Student: The target is a bacterial HTH arsR-type domain-containing protein, and the binder is a nanobody of 119 residues.

Target sequence: MKRDIQKQNEEKLCFELAEFFKIFSDSTRIRILNLLKRQELSVGDIAEELKMHQSAISHQLRILKQSRLVKVRREGKNSFYSLDDEHIEIILQYGIDHINERGK

Starting design: QVQLVESGGGLVQAGGTLKLSCAASGSTIIYLAMAWYRQAPGKQRELVASIFVGGATYYADSVKGRFTISKDNAENTLYLRMNSLKPEDTAVYYCKALYFAGGRLNKYWGQGTQVTVSS

Here is the predicted structure of the unmutated complex.
């Protein structure tokens, strides 16, 4: 009984972890998230910084917003995006640090 | 829905110790990442400490070595032990729970408990 419940909980955790990592499995989404660390940017600013079309950036921001990894603040006609939670920055930085240490 | 209720705040002299509790209901905390935040008067709310599902912890530099975050899964309660308290630790402390499900990051906040550190 208790062992079966633990196994079910581990499988559920792995499923949700896989869903979470799918959001991070796109290099454009990672670039957007990394760019938004400690700052707030419009779609146009992000598109300019990444040298990509605004439509492509808007599409990725919609995915990130739906998953609640980014939030939007509206000011007149402008929409400004930032990371929704401080833990997103922590996770990104941990990944960056780990990858940089893979060299040895 | 997850509900979080903080307790254990109060007035304490500088150098003192305080232990905050955050009782959770509506879900077990076993599968939740949890955190403590604080907001001092006139300042933005800031992350103080986090504990992830697997037990890994994170601390803001301003509290490293002085504060300890922990979970008691059997009591469904998150704790923050605060040692060597300073007047700048004075703030309302908030409990937060988060988890990823349904394709999105889900977040829940408590209503806060006041900590006041006198010099």
């Amino acid at each position: 009984m208790k062992r079966d419940i633990q196994k079910q909980n581990e499988e559920k955790l792995c499923f949700e972890l896989a869903e979470f990592f799918k959001i991070f499995s796109d290099s454009t989404r990672i670039r957007i998230l990394n760019l938004l660390k400690r700052q707030e940017l419009s779609v146009g600013d992000i598109a300019e910084e990444l040298k990509m079309h605004q439509s492509a950036i808007s599409h990725q921001l919609r995915i990130l917003k739906q998953s609640r990894l980014v939030k939007v603040r509206r000011e007149g006609k402008n929409s400004f995006y930032s990371l929704d939670d401080e833990h997103i920055e922590i996770i990104l930085q941990y990944g960056i640090d780990h990858i940089n240490e893979r060299g040895k | 829905q997850v509900q979080l209720v903080e307790s254990g705040g109060g007035l304490v002299q500088a150098g003192g110790t305080l232990k905050l509790s955050c009782a959770a209901s509506g879900s077990t905390i076993i599968y939740l990442a949890m955190a403590w935040y604080r907001q001092a008067p006139g300042k933005q709310r800031e992350l103080v400490a986090s504990i992830f599902v697997g037990g890994a912890t994170y601390y803001a530099d301003s509290v490293k070595g002085r504060f300890t975050i922990s979970k008691d899964n059997a009591e469904n309660t998150l704790y923050l032990r605060m040692n060597s308290l300073k007047p700048e630790d004075t703030a309302v402390y908030y409990c937060k729970a988060l988890y990823f499900a349904g394709g999105r990051l889900n977040k829940y906040w408590g209503q806060g408990t006041q900590v006041t550190v006198s010099s």

How does the nanobody sit?

Tutor: All structures and binding changes here are computed predictions, unconfirmed by measurement. Numbering runs sequentially along each chain, without an antibody scheme.

The binder's CDR3 lies across the target's helical residues Glu16, Glu19, Phe20, Ile23 and Ser67, and reaches the loop residues Arg68, Asp84 and Asp85. Its Lys96 and Lys107 form salt bridges with Asp85 and Asp84, respectively. The binder's Tyr37, Ser50, Phe52 and Leu98 surround the target's His87, with Tyr37 also hydrogen bonding to Glu86. In CDR1, Tyr31 rests on the target's Asn9.

Student: The binder's Phe100, in CDR3, lies against the target's Glu19, Phe20, Ile23 and Ser67. What does phenylalanine 100 to tyrosine do?

Tutor: Predicted affinity falls, and the design has no dependable pose. The added hydroxyl may be hard to accommodate in this partly nonpolar patch, at least with the rest of the binder as it stands. The starting design remains the current lead.

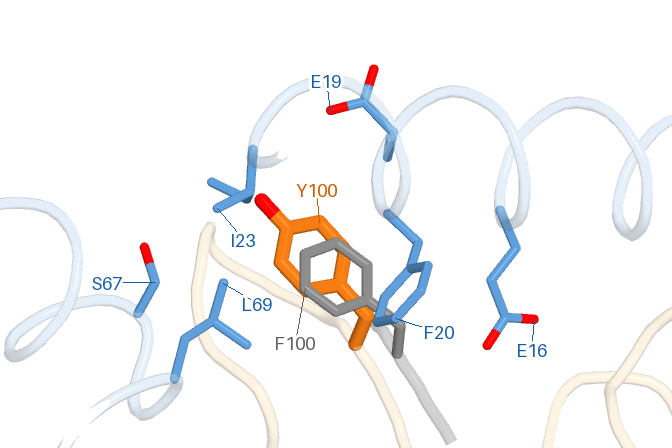
Phenylalanine 100 to tyrosine near the target's Glu19, Phe20, Ile23 and Ser67, with the old side chain gray, the new one orange and target residues blue. The close-ups each come from a single predicted structure, whose polar contacts are dashed; only those that persist from model to model count as bonds in the text.

Student: In CDR2, Tyr58 rests on the target's Ile90. What about tyrosine 58 to asparagine?

Tutor: It is predicted to bind much more weakly, with no reliable placement. A short polar amide probably cannot cover isoleucine's hydrocarbon surface as a ring does.

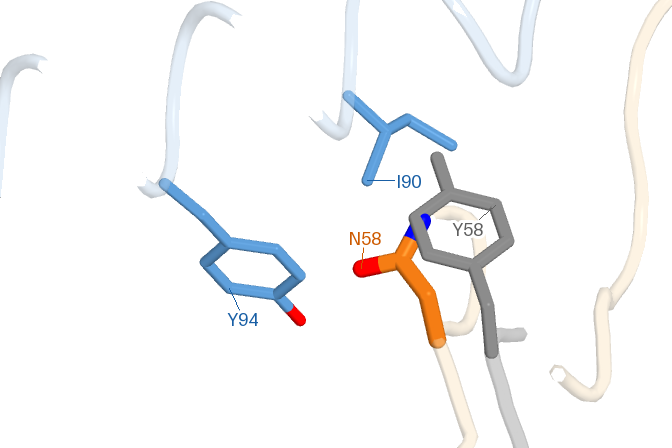
Tyrosine 58 to asparagine, with the target's Ile90 and Tyr94.

Student: Arg104 in CDR3 leans on the target's Ser67 and Arg68, putting two positive charges close together. And arginine 104 to asparagine?

Tutor: That is predicted to be very damaging, and the pose becomes uncertain. Arginine's long chain and flat tip may provide packing that outweighs the repulsion.

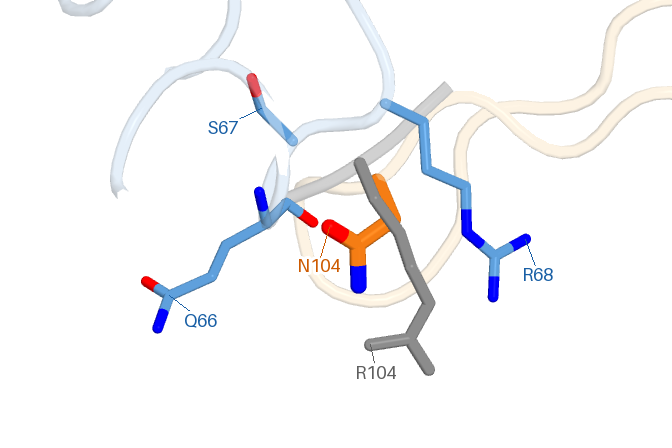
Arginine 104 to asparagine, overlaid on the earlier pose beside the target's Gln66, Ser67 and Arg68.

Student: Back at Phe100, on the patch around the target's Phe20, how does phenylalanine 100 to methionine fare?

Tutor: Predicted binding is greatly reduced, and no clear pose emerges. Methionine is hydrophobic but flexible, so the patch may need a flat, rigid ring.

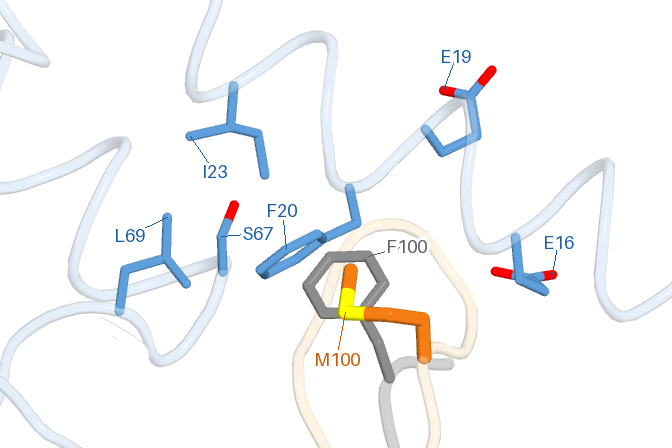
Phenylalanine 100 to methionine, with the target's Glu19, Phe20, Ile23 and Ser67.

Student: Leu105 in CDR3 shares a backbone-to-backbone hydrogen bond with the target's Ser67 and touches Arg68 and Asp85. What follows from leucine 105 to glutamine?

Tutor: Predicted affinity falls sharply, leaving the placement unresolved. Glutamine has the same backbone groups, so the likelier loss is leucine's nonpolar fit.

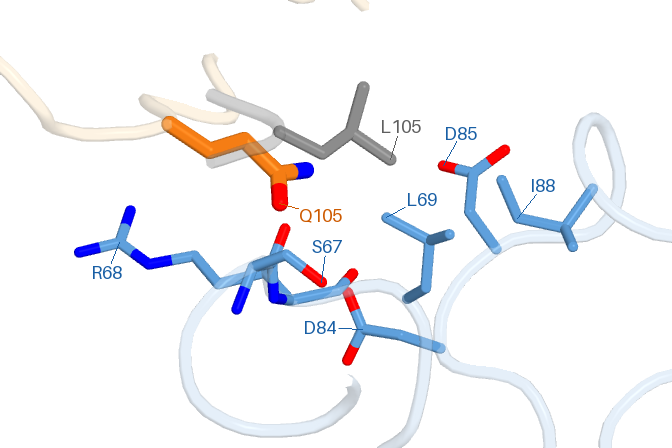
Leucine 105 to glutamine, overlaid on the earlier pose near the target's Ser67, Arg68 and Asp85.

Student: Take phenylalanine 100 to leucine with lysine 107 to glutamine. Phe100 covers the target's Phe20 patch, while Lys107 pairs with Asp84, hydrogen bonds to its backbone and touches Asp85.

Tutor: The design is predicted to bind far more weakly and has no trustworthy pose. It gives up both a ring and a charge facing two aspartates, and either loss could be responsible.

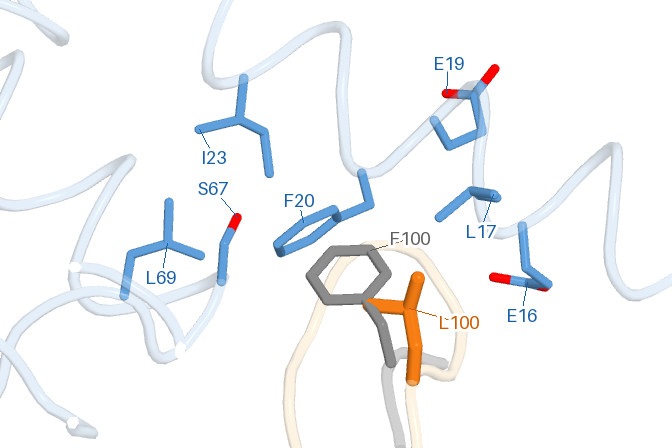
Phenylalanine 100 to leucine, with the target's Glu19, Phe20, Ile23 and Ser67.

Student: Leu98 in CDR3 sits against the target's His87. What about leucine 98 to glycine?

Tutor: Predicted binding is strongly reduced, and the pose is in doubt. Removing the side chain probably leaves a gap beside the histidine and loosens CDR3.

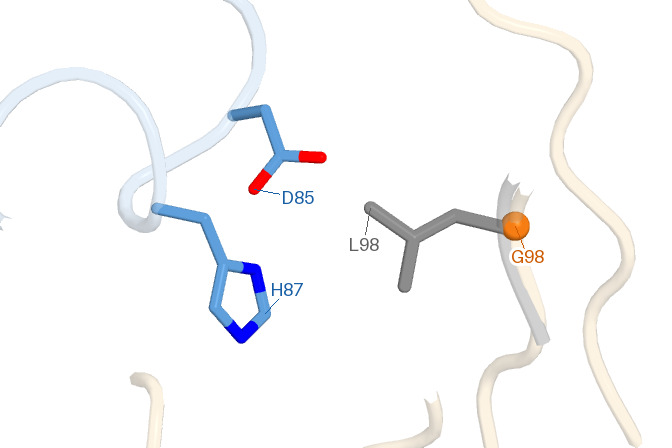
Leucine 98 to glycine, with the target's Asp85 and His87.

Student: What if phenylalanine 100 to lysine accompanies leucine 105 to valine? Both old residues touch the target's Ser67, with Phe100 also on Phe20 and Leu105 on Arg68.

Tutor: The pair is predicted to be highly damaging, with no settled pose. Lysine brings charge to a partly nonpolar patch and valine shortens the reach, but their effects cannot be separated.

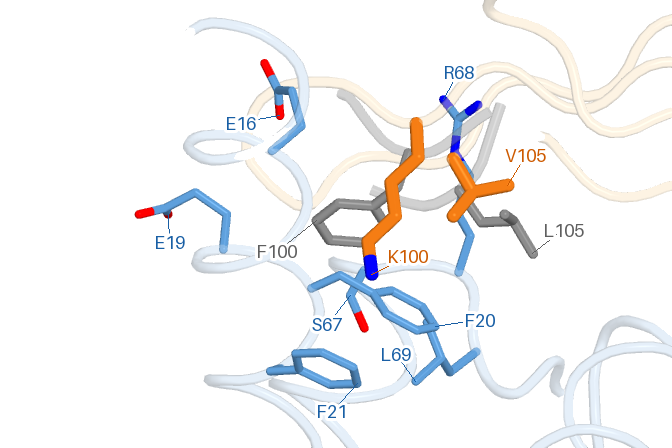
Phenylalanine 100 to lysine and leucine 105 to valine, overlaid on the earlier pose near the target's Phe20, Ser67 and Arg68.

Student: And leucine 105 to tyrosine, where the leucine meets the target's Ser67, Arg68 and Asp85?

Tutor: Predicted affinity falls, though less than with glutamine, and the placement is again unreliable. The ring may preserve some nonpolar contact while fitting the space poorly.

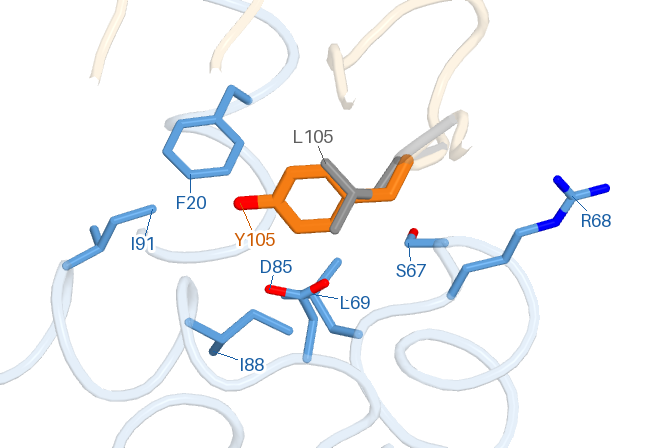
Leucine 105 to tyrosine, with the target's Ser67, Arg68 and Asp85.

Student: Gly103 in CDR3 only grazes the target's Gln66 and Ser67. What does glycine 103 to alanine do?

Tutor: It is predicted to bind much more weakly, without a credible pose. Such faint contacts don't explain that. Perhaps the loop needs a backbone bend that glycine makes easily.

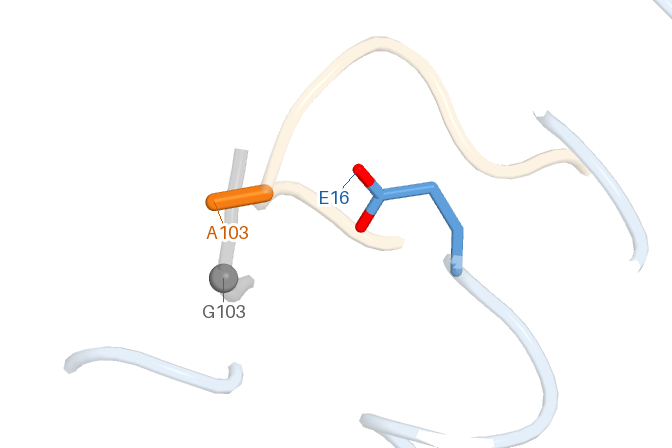
Glycine 103 to alanine, with the target's Glu16.

Student: Returning to Leu98 on the target's His87, how about leucine 98 to tryptophan?

Tutor: Predicted binding is reduced, less severely than with glycine, and the pose is unclear. Together, the two designs suggest a space suited to a medium-sized side chain. The starting design is still the current lead.

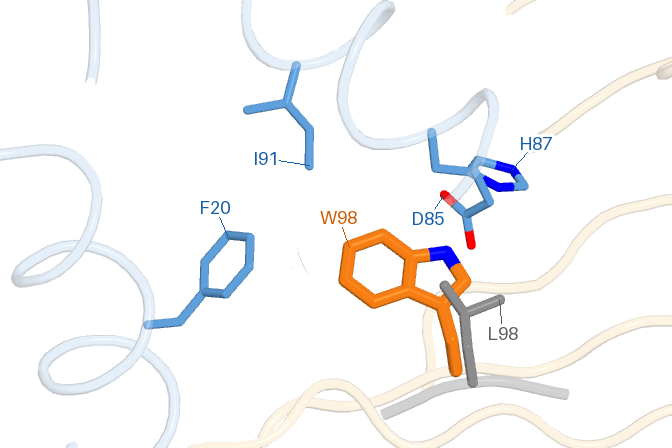
Leucine 98 to tryptophan, with the target's Phe20, Asp85, His87 and Ile91.

Student: Ala33 in CDR1 has no consistent contact with the target. What comes of alanine 33 to valine?

Tutor: This replacement is predicted to be advantageous, and the design becomes the current lead. Val33 just brushes the target's His87, while the binder's Tyr37 stops packing against that histidine. Valine may fill a little spare room or steady the loop, though the contacts alone hardly explain the gain.

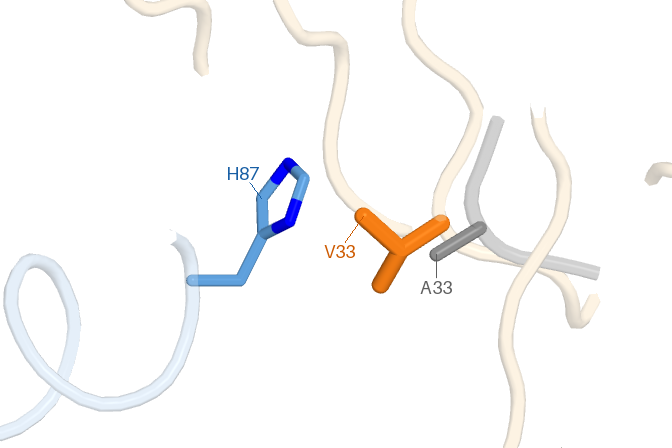
Alanine 33 to valine, with the target's His87.

Student: Tyr99 in CDR3 also lacks a lasting target contact. What about tyrosine 99 to arginine, added to the current lead?

Tutor: Predicted affinity rises, so the current lead now carries Val33 and Arg99. The arginine forms a salt bridge with the target's Glu16, which probably outweighs having the positive Lys12 nearby. The binder's Tyr31 also gains contact with Glu10, and Tyr37 returns to His87.

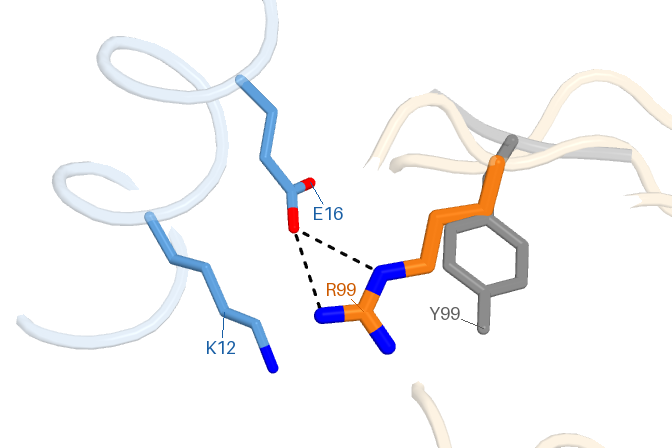
Tyrosine 99 to arginine, with the target's Lys12 and Glu16.

Student: Consider threonine 57 to serine with leucine 105 to valine. In CDR2, Thr57's backbone hydrogen bonds to the target's Tyr94, and Leu105 still meets Ser67, Arg68 and Asp85.

Tutor: Predicted binding is greatly reduced, and neither replacement is kept. Ser57 only skims Tyr94. Val105 retains the backbone bond to Ser67 but loses the packing on Arg68 and Asp85. The binder's Gly103 gains a backbone hydrogen bond to Ser67, yet Arg99 loses its salt bridge and Tyr31 leaves Glu10. Smaller side chains may let the binder shift, though neither can be blamed alone.

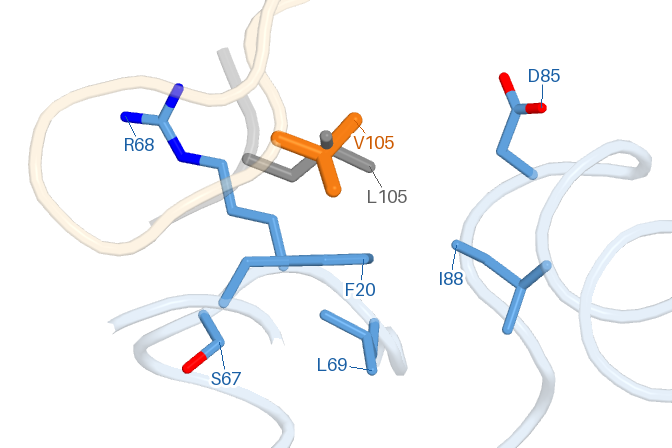
Leucine 105 to valine, with the target's Ser67, Arg68 and Asp85.

Student: In the current lead, Tyr31 touches the target's Asn9, Glu10 and Leu13, and Phe100 touches Glu19, Phe20 and Ser67. What about tyrosine 31 to phenylalanine with phenylalanine 100 to tyrosine?

Tutor: The design is predicted to bind much more tightly and becomes the current lead. Tyr100 keeps the same three partners. Phe31 makes no stable contact, but the binder's Thr28 now hydrogen bonds to Asn9 through backbone and side chain, and Ile30 rests on Asn9 too. CDR1 seems to settle differently against that helix.

Tyr100 alone lowers predicted affinity in the starting design, so its effect may depend on Val33, Arg99 or Phe31. Neither new replacement can take the credit by itself.

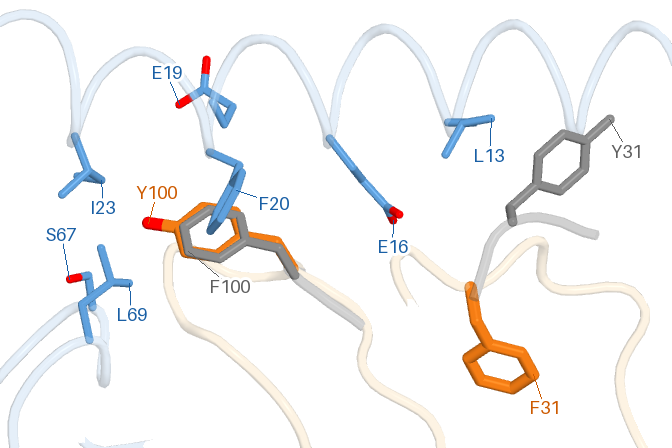
Phenylalanine 100 to tyrosine and tyrosine 31 to phenylalanine, with the target's Leu13, Glu19, Phe20 and Ser67.

Student: Leu32 in CDR1 lies on the target's Phe20, and Phe52 in CDR2 on His87, Ile90 and Ile91. What about leucine 32 to asparagine with phenylalanine 52 to arginine?

Tutor: Predicted affinity falls steeply, and no convincing pose remains. Both put polar groups against largely nonpolar surfaces, a plausible cost, though their shares are unknown. The current lead stands.

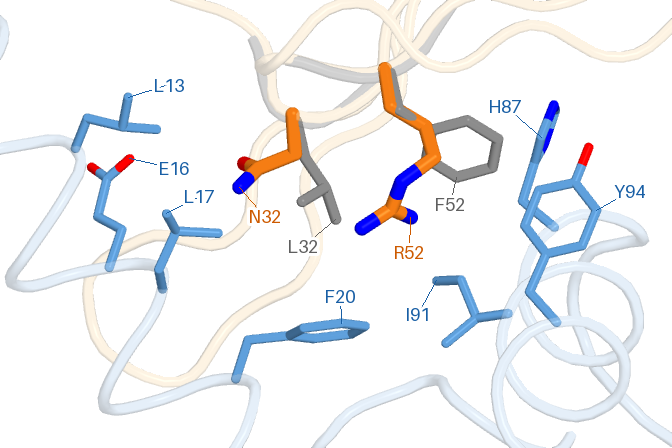
Phenylalanine 52 to arginine and leucine 32 to asparagine, overlaid on the earlier pose near the target's Phe20, His87 and Ile91.

Student: Which design is best overall?

Tutor: The one carrying Phe31, Val33, Arg99 and Tyr100. It is predicted to bind far more tightly than the start, with a confidently modelled interface.

Final design: QVQLVESGGGLVQAGGTLKLSCAASGSTIIFLVMAWYRQAPGKQRELVASIFVGGATYYADSVKGRFTISKDNAENTLYLRMNSLKPEDTAVYYCKALRYAGGRLNKYWGQGTQVTVSS

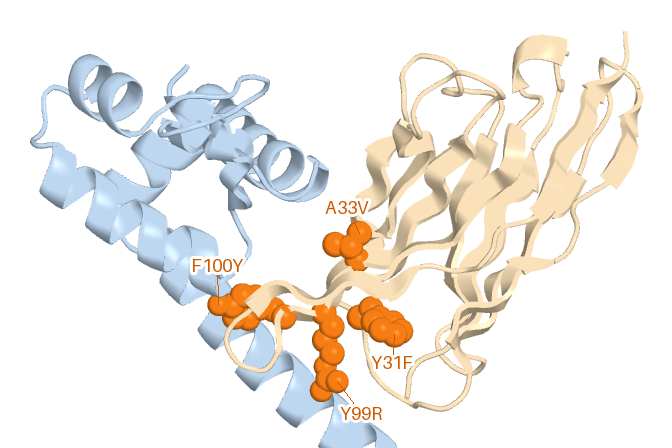
The whole final complex, with the target pale blue, the binder pale orange and side chains that differ from the start as orange spheres.

Student: So what does this target want from a binder?

Tutor: The predictions favor an aromatic ring at binder position 100, against the target's Phe20, with tyrosine's value depending on context. They favor Tyr58 over Ile90, and leucines at 98, beside His87, and 105, beside Ser67 and Arg68. Valine at 33 suits the edge of His87. Leu32 and Phe52 cover further nonpolar surface, though their evidence comes from a paired replacement.

Around that packing, they favor positive side chains facing acidic ones: Arg99 at the target's Glu16 and, less directly shown, Lys96 and Lys107 at Asp85 and Asp84. Arg104 is worth keeping despite the target's nearby Arg68, as is Gly103. With Phe31 and Tyr100 together, the binder's Thr28 and Ile30 hold the target's Asn9.

They argue against making the packing residues small or polar, removing the ring at 100, or putting bulky rings at 98 and 105.